# Nanobody substitutions against a ribosome-associated protein

The target was a sigma-54 modulation protein-like ribosome-associated protein from Flavobacteriaceae, possibly one domain of it.

Target sequence: METIFEFVNIDKSENLEAFTQKKLNKLETKYDWIVRANIFFKRDENKKPNGYITEVRLSAPGPEIFAQSDENSFEASIAETTRDLDRQCEKRKAKMSTH

Starting nanobody, numbered sequentially along the chain: QVQLVESGGRLVQTGGSLRLSCAASGDTSNIYYMGWFRQAPGKEREFVAAIRWDSGSTYYADSVAGRFTISRDNAKNTVALQMNSLKPEDTAIYYCAALSLSKSSPSKTYWGQGTQVTVSS

Folding the sequences together gives this model.
């Protein structure tokens, strides 16, 4: 799975990328038909103590799979967003087989 | 832009077979997957099968594995779905889909108009 990170008007964080990549690697183990993840980190200071927004778009067969969460830390919004993606991927139920 | 045209949907008996075809035209150079989705009345559109365009690797929903076979003809930009041992629960509109992916742009999924498959008892 290709991963593309974007920090929207906030400083890049290698720690957030690594944390997110670890979560997405677990998803890829279950759903090996995912081609690309586009990850966006946004901060909305008007939403304190929340406003740590993680958005992920998955490129896969069929419609794009999209999830977004707004939490009180990026780690929390990453975790919630990846749980949402897992629920949606399970509904897609694409099973990889080489025939 | 990519245009997809499905064909082959019709009424068949339980236990019968049917072959669907989908032809892609337009800017097909960035197609990464082609495949089939289906939608029964009152249900969400669900994945059926896909084929990876570069490798020919195939993927199937559990409900159709072993009964359906997806195949491609790269020279003609076509994909086909061979459906065997058809059941009434396979009744749906079948949509061809193509995922287009370039290195630096958002992915885009193209859809055909759909072809009706009806499996009677």
């Amino acid at each position: 799975m290709e991963t593309i990170f974007e920090f929207v008007n906030i400083d890049k964080s290698e720690n957030l990328e690594a944390f997110t990549q670890k979560k997405l690697n677990k998803l890829e183990t279950k759903y090996d038909w995912i081609v690309r993840a586009n990850i966006f980190f946004k901060r909305d200071e008007n939403k304190k103590p929340n406003g740590y927004i993680t958005e992920v778009r998955l490129s896969a067969p069929g419609p794009e799979i999209f999830a977004q969460s707004d939490e009180n830390s990026f780690e929390a919004s990453i975790a919630e967003t990846t749980r949402d993606l897992d629920r949606q991927c399970e509904k897609r139920k694409a099973k990889m087989s080489t025939h | 832009q990519v245009q997809l045209v499905e064909s082959g949907g019709r009424l068949v008996q339980t236990g019968g077979s049917l072959r669907l075809s989908c032809a892609a035209s337009g800017d097909t150079s960035n197609i990464y997957y082609m495949g089939w989705f289906r939608q029964a009345p009152g249900k969400e559109r669900e994945f059926v099968a896909a084929i990876r365009w570069d490798s020919g690797s195939t993927y199937y929903a559990d409900s159709v594995a072993g009964r359906f076979t997806i195949s491609r003809d790269n020279a003609k930009n076509t994909v086909a779905l061979q459906m065997n041992s058809l059941k009434p629960e396979d009744t749906a509109i079948y949509y061809c889909a193509a995922l287009s992916l370039s290195k630096s742009s958002p992915s885009k999924t193209y859809w055909g108009q759909g072809t009706q498959v009806t499996v009677s008892s």

Every structure and binding outcome here was computed, and none was measured in an experiment.

## 1. Leu99→Phe and Leu101→Tyr

The model indicated that Leu99→Phe with Leu101→Tyr greatly weakened the interface. In the binder's CDR3, Leu99 had rested against target Ala60, and Leu101 against target Val35 and Arg36. The variant could not be placed reliably on the target, and neither substitution could be blamed individually.

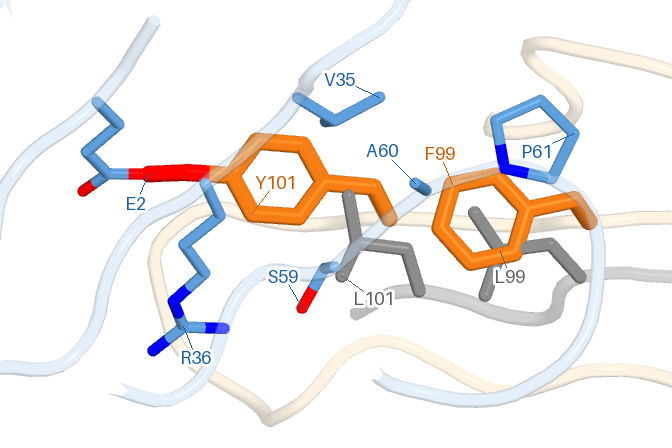
Leu99→Phe and Leu101→Tyr near target Val35, Arg36 and Ala60, with old side chains gray, new ones orange and target residues blue. These views use one predicted model apiece and draw its polar contacts as dashes; some don't hold up in repeat predictions, and the text doesn't count them.

## 2. Lys108→Tyr

The Lys108→Tyr variant's predicted grip was far tighter, and it became the parent sequence. Lys108, in CDR3, had made no lasting contact. Tyrosine packed against target Pro61 and Gly62 and hydrogen-bonded to the Pro61 backbone, a plausible fit between a flat ring and an exposed loop.

The pose also shifted. Binder Tyr33 and Phe47 gained packing on that loop, while binder Leu99, Leu101 and Ser107 each lost a contact, so the benefit may have extended beyond the new ring.

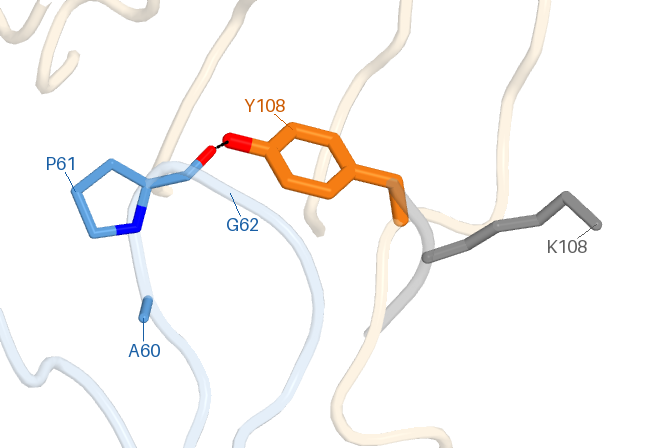
Lys108→Tyr beside target Ala60, Pro61 and Gly62.

## 3. Leu99→Gln

Relative to the parent sequence, Leu99→Gln made the predicted interaction stronger and was carried forward. Leucine, by now lying against target Ser59, could offer no side-chain hydrogen bond. Glutamine's amide made one to the backbone of target Ala60, probably suiting this polar edge better. Binder Pro106 also gained packing on target Arg36, Leu58 and Ser59, although two backbone hydrogen bonds from CDR3 disappeared.

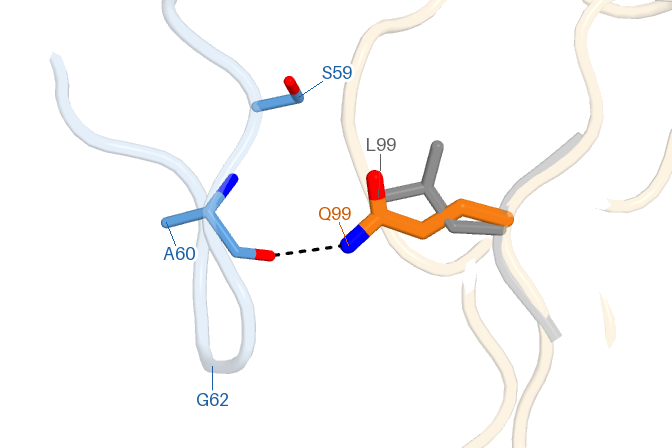
Leu99→Gln beside target Ser59, Ala60 and Gly62.

## 4. Leu101→Trp

Leu101→Trp was predicted to be a neutral change and was not kept. Leucine had packed on target Arg36 and bonded to it through its backbone. Tryptophan covered target Glu2, Thr3, Ile4 and Arg36 and hydrogen-bonded to Asn38, but the backbone bond went, as did binder Ser107's contact with target Glu64. A broader footprint was evidently not enough.

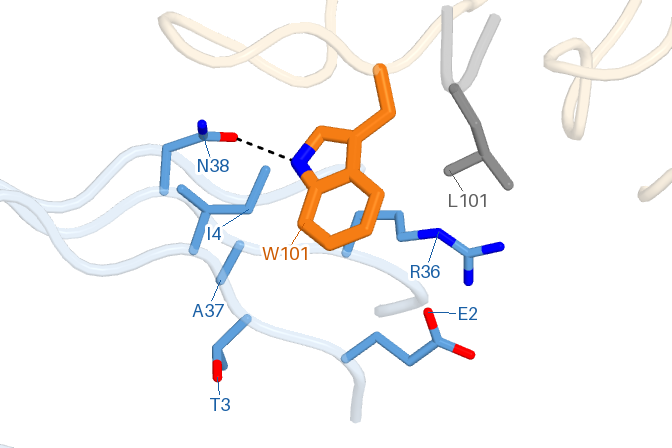
Leu101→Trp near target Glu2, Ile4, Arg36 and Asn38, with the old binder laid onto the new pose.

## 5. Ser105→Asp

With Ser105→Asp, the modelled binder gripped about the same, and the parent sequence stood. This CDR3 serine had only grazed the target. Aspartate formed a salt bridge with target Arg57 but also sat near the negative Glu64, so attraction and repulsion may have cancelled.

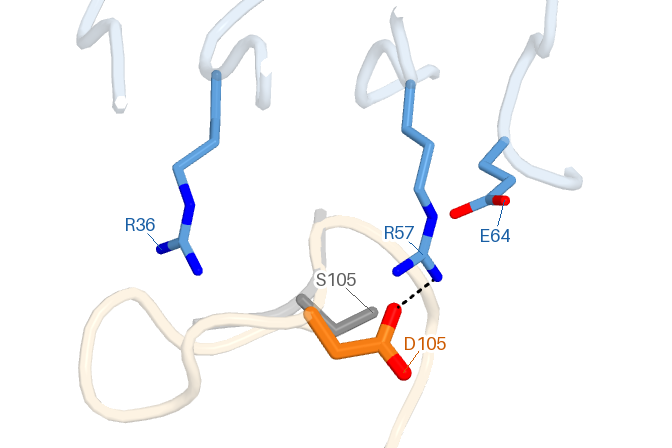
Ser105→Asp among target Arg36, Arg57 and Glu64.

## 6. Tyr59→Leu

According to the model, Tyr59→Leu weakened the interface sharply, and it was dropped. The CDR2 tyrosine had packed against target Trp33, Pro61, Met96 and Thr98, whereas leucine reached only Pro61 and Met96. A branched side chain seemed a poor substitute for a flat ring in this largely hydrophobic site.

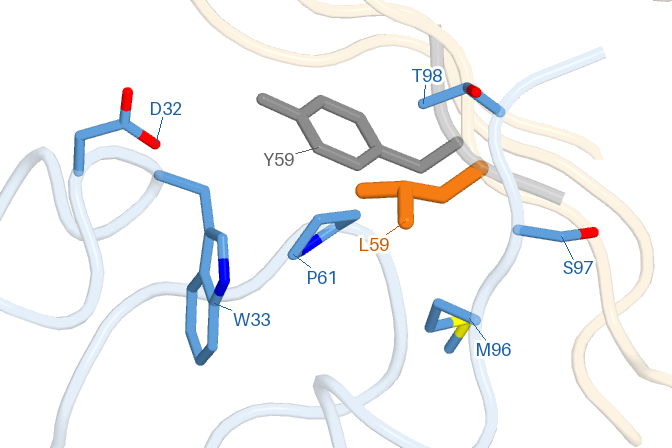
Tyr59→Leu among target Trp33, Pro61, Met96 and Thr98.

## 7. Tyr59→Phe

The Tyr59→Phe variant's computed grip was no tighter or looser, so tyrosine stayed. Phenylalanine preserved the packing on target Trp33, Pro61, Met96 and Thr98. Since it lacks only the hydroxyl, the ring appeared to be the part that mattered.

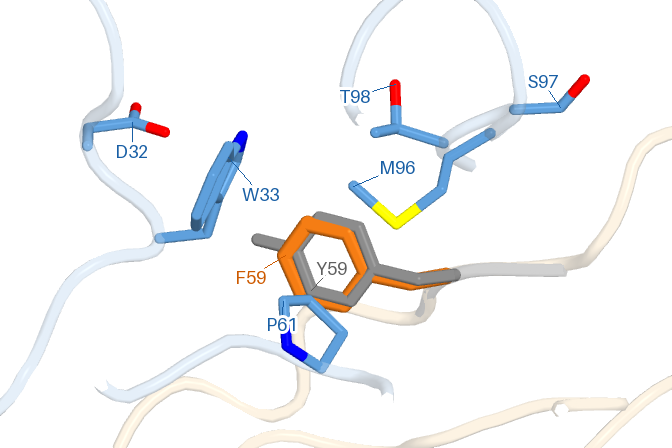
Tyr59→Phe among target Trp33, Pro61, Met96 and Thr98.

## 8. Tyr33→Lys and Tyr59→Val

Compared with the parent sequence, Tyr33→Lys with Tyr59→Val made the predicted interaction far weaker. Binder Tyr33, in CDR1, had hydrogen-bonded to the backbone of target Trp33 and packed on Val35, Ala60 and Pro61. The variant removed both rings flanking target Pro61 and yielded no trustworthy pose. Valine alone might have been enough to do this, so the cost of the lysine remained unknown.

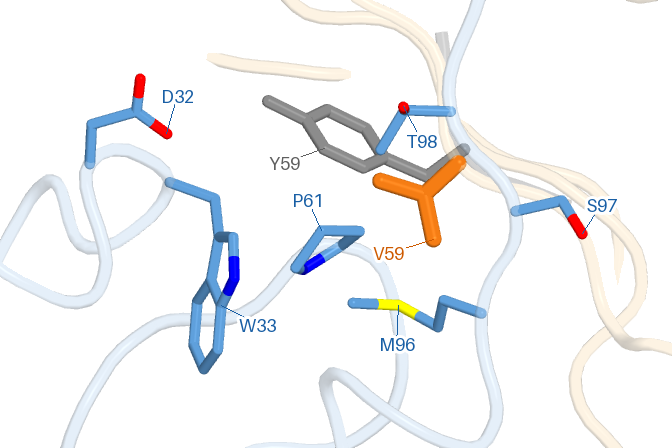
Tyr59→Val near target Trp33, Pro61 and Met96, with the variant laid onto the earlier design's pose.

## 9. Ser100→Thr

Ser100→Thr was probably neutral in the model and was not adopted. The CDR3 serine had merely brushed target Arg36, and threonine made no consistent contact, leaving its extra methyl group little to act on.

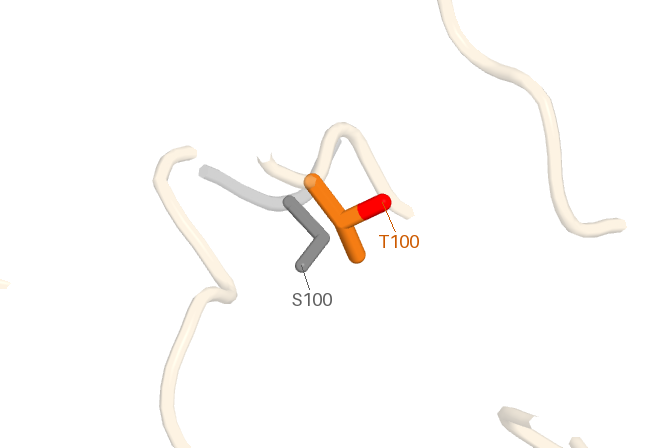
Ser100→Thr, with no target residue close enough to be drawn.

## 10. Tyr32→Ile

With Tyr32→Ile, the binder was expected to grip about as well as before, and the parent sequence was retained. This CDR1 tyrosine had touched target Val35 and Ser59, and isoleucine kept only Val35. Hydrophobic contact with the valine apparently sufficed without a ring.

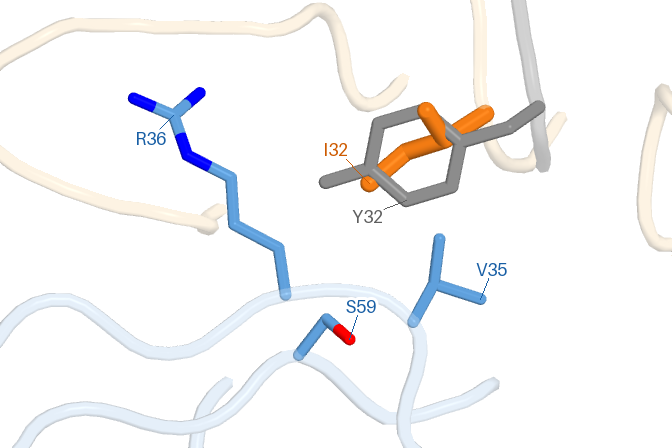
Tyr32→Ile near target Val35, Arg36 and Ser59.

## 11. Leu101→Trp and Lys103→Thr

The model had Leu101→Trp with Lys103→Thr strengthening the interface, and the pair entered the parent sequence. Tryptophan packed on target Glu2, Val35 and Arg36. The backbone bond from binder position 101 to Arg36 was lost, but binder Ser100 gained one, and Thr103 kept the one lysine had made.

Tryptophan alone had been neutral, so the gain presumably came from threonine or from the combination. Removing a positive charge near target Arg36 may have helped, but threonine was never tried alone.

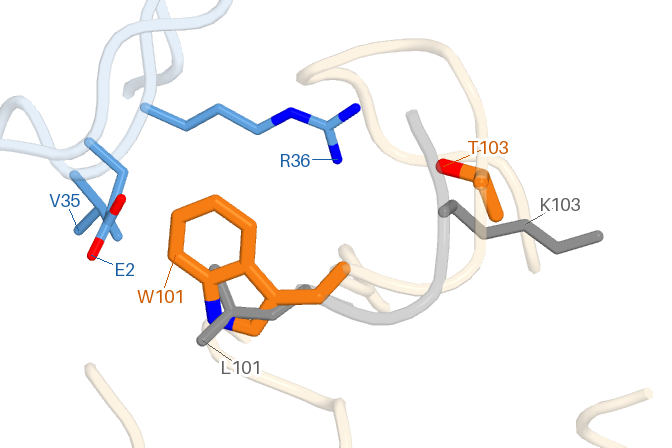
Leu101→Trp and Lys103→Thr near target Glu2, Val35 and Arg36.

## 12. Gln99→Leu

The Gln99→Leu variant's predicted grip was looser, so glutamine stayed. Leucine returned to packing on target Ser59 and gave up the hydrogen bond to the Ala60 backbone. Other contacts came and went, but glutamine had now been favored over leucine in two backgrounds, supporting a role for that bond.

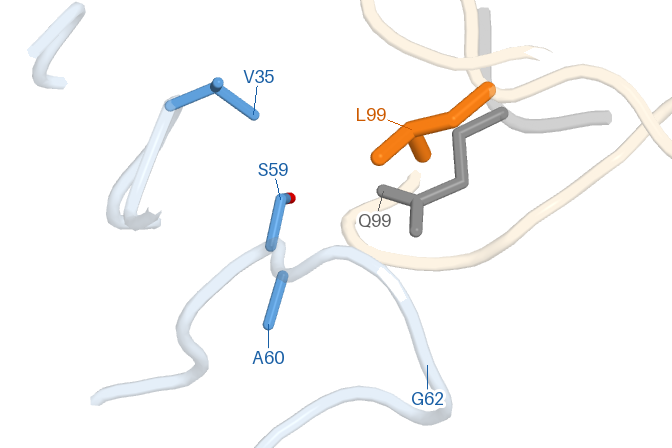
Gln99→Leu near target Val35, Ser59 and Ala60.

## 13. Arg52→Lys and Ser105→Phe

Against the parent sequence, Arg52→Lys with Ser105→Phe made the computed interaction neither stronger nor weaker, and neither was kept. In CDR2, lysine reproduced arginine's hydrogen bond to the backbone of target Asp32 and its packing on Val35. Phenylalanine exchanged serine's hydrogen bond to target Glu64 for packing on Phe40 and Arg57, possibly an even trade. A backbone bond between binder Thr58 and target His99 vanished without evident cost.

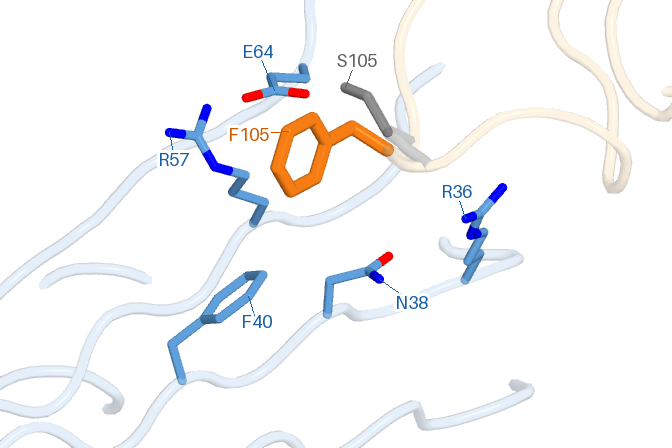
Ser105→Phe near target Phe40, Arg57 and Glu64.

## 14. Tyr59→Leu

Tyr59→Leu, tried on the updated parent sequence, was predicted to give a much poorer binder and was discarded. Leucine again held target Pro61 and Met96 but missed Trp33 and Thr98, and binder Thr58 lost its bond to target His99. The changes in CDR3 had apparently not relieved the need for a ring in CDR2.

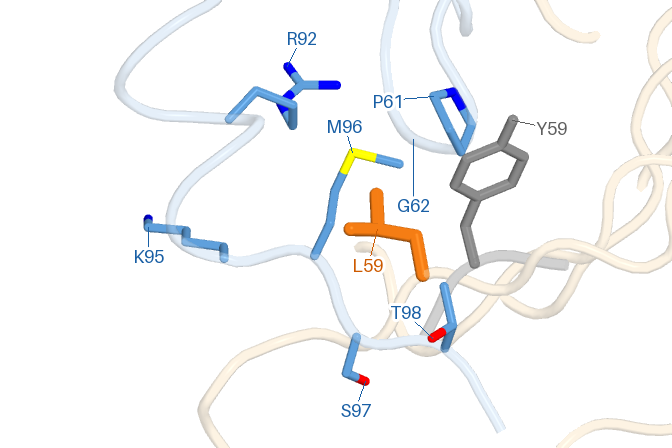
Tyr59→Leu near target Pro61, Met96 and Thr98.

## 15. Pro106→Tyr

With Pro106→Tyr, the modelled binder gripped far worse, so proline remained. This CDR3 proline had nestled against target Arg36, Asn38, Arg57, Leu58 and Ser59, mostly strand residues. Tyrosine added target Ala37 but lost Leu58 and Ser59, and binder Thr58 again lost its bond to target His99. Proline's compact shape and restrained backbone probably seated the loop better.

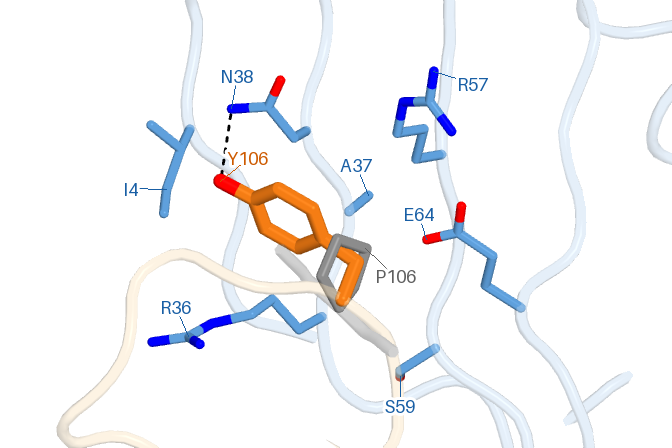
Pro106→Tyr near target Arg36, Asn38, Arg57 and Ser59.

## 16. Tyr59→Arg

In the model, Tyr59→Arg weakened the interface severely and was set aside. Arginine still touched target Trp33, Pro61, Met96 and Thr98 and added a salt bridge to Asp32, while binder Thr58 and Asp62 lost hydrogen bonds to the target's tail. These contacts did not readily explain so large a drop. Placing a charge in a site suited to an aromatic ring may have been the main cost.

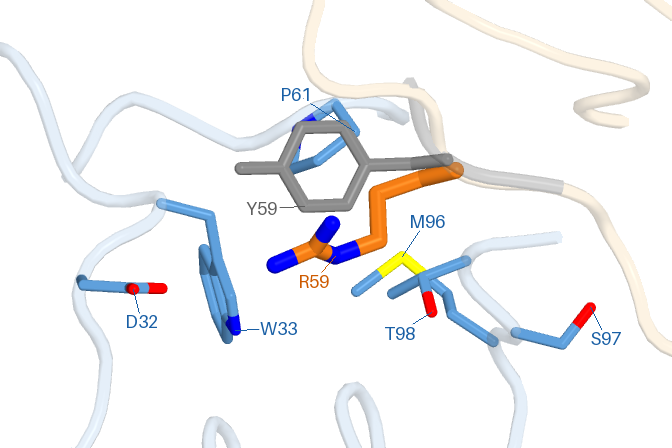
Tyr59→Arg near target Asp32, Trp33, Pro61 and Met96.

## 17. Pro106→Glu

The Pro106→Glu variant's expected grip was looser, leaving the parent sequence unchanged. Glutamate formed a salt bridge with target Arg36 and a hydrogen bond to Asn38. However, it left target Ser59 and lay against the like-charged Glu64, and binder Ser100's backbone bond to Arg36 gave way to one from Trp101. As with tyrosine, new contacts seemed unable to replace proline's shape and rigidity.

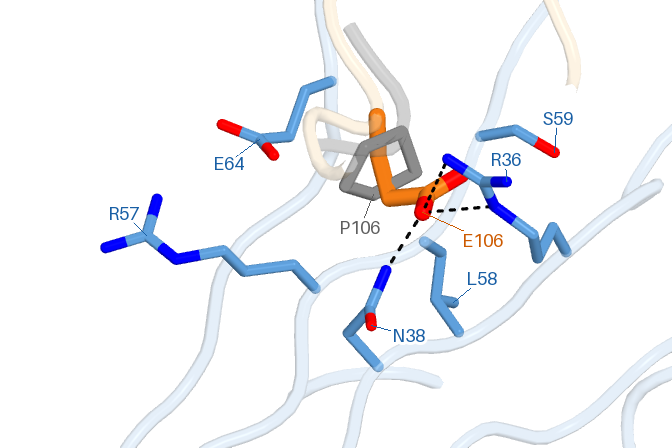
Pro106→Glu near target Arg36, Asn38, Ser59 and Glu64.

## The final design and what the target wanted

The best design was variant 11, carrying Leu99→Gln, Leu101→Trp, Lys103→Thr and Lys108→Tyr. It was predicted to bind far better than the starting nanobody, with a confidently modelled interface.

Final sequence: QVQLVESGGRLVQTGGSLRLSCAASGDTSNIYYMGWFRQAPGKEREFVAAIRWDSGSTYYADSVAGRFTISRDNAKNTVALQMNSLKPEDTAIYYCAAQSWSTSSPSYTYWGQGTQVTVSS

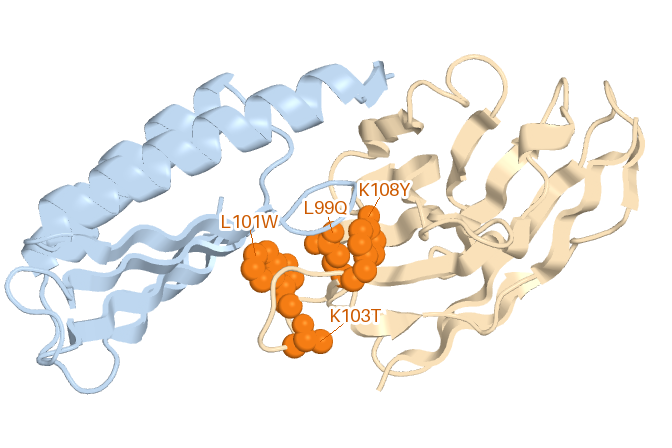
The whole final complex, with the target pale blue, the binder pale orange and side chains that differ from the start as orange spheres.

The predictions favored aromatic rings around the target's Pro61 loop. Binder Tyr108 brought the largest gain, and binder position 59 needed tyrosine or phenylalanine against target Trp33, Pro61, Met96 and Thr98. Binder Tyr33 and the framework residues Phe37 and Phe47 also covered the loop, though none was tested alone.

In CDR3, the predictions favored glutamine at 99 to reach the backbone of target Ala60, proline at 106 against the target's strands, and Trp101 together with Thr103 beside target Arg36. Binder positions 32, 52, 100 and 105 tolerated the substitutions tried without benefiting from them.

The changes they disfavored were leucine or arginine at binder position 59, replacing Pro106, and returning position 99 to leucine. None of the added salt bridges improved predicted binding, and this target appeared to reward well-fitted rings and hydrogen bonds to its backbone more than extra charge.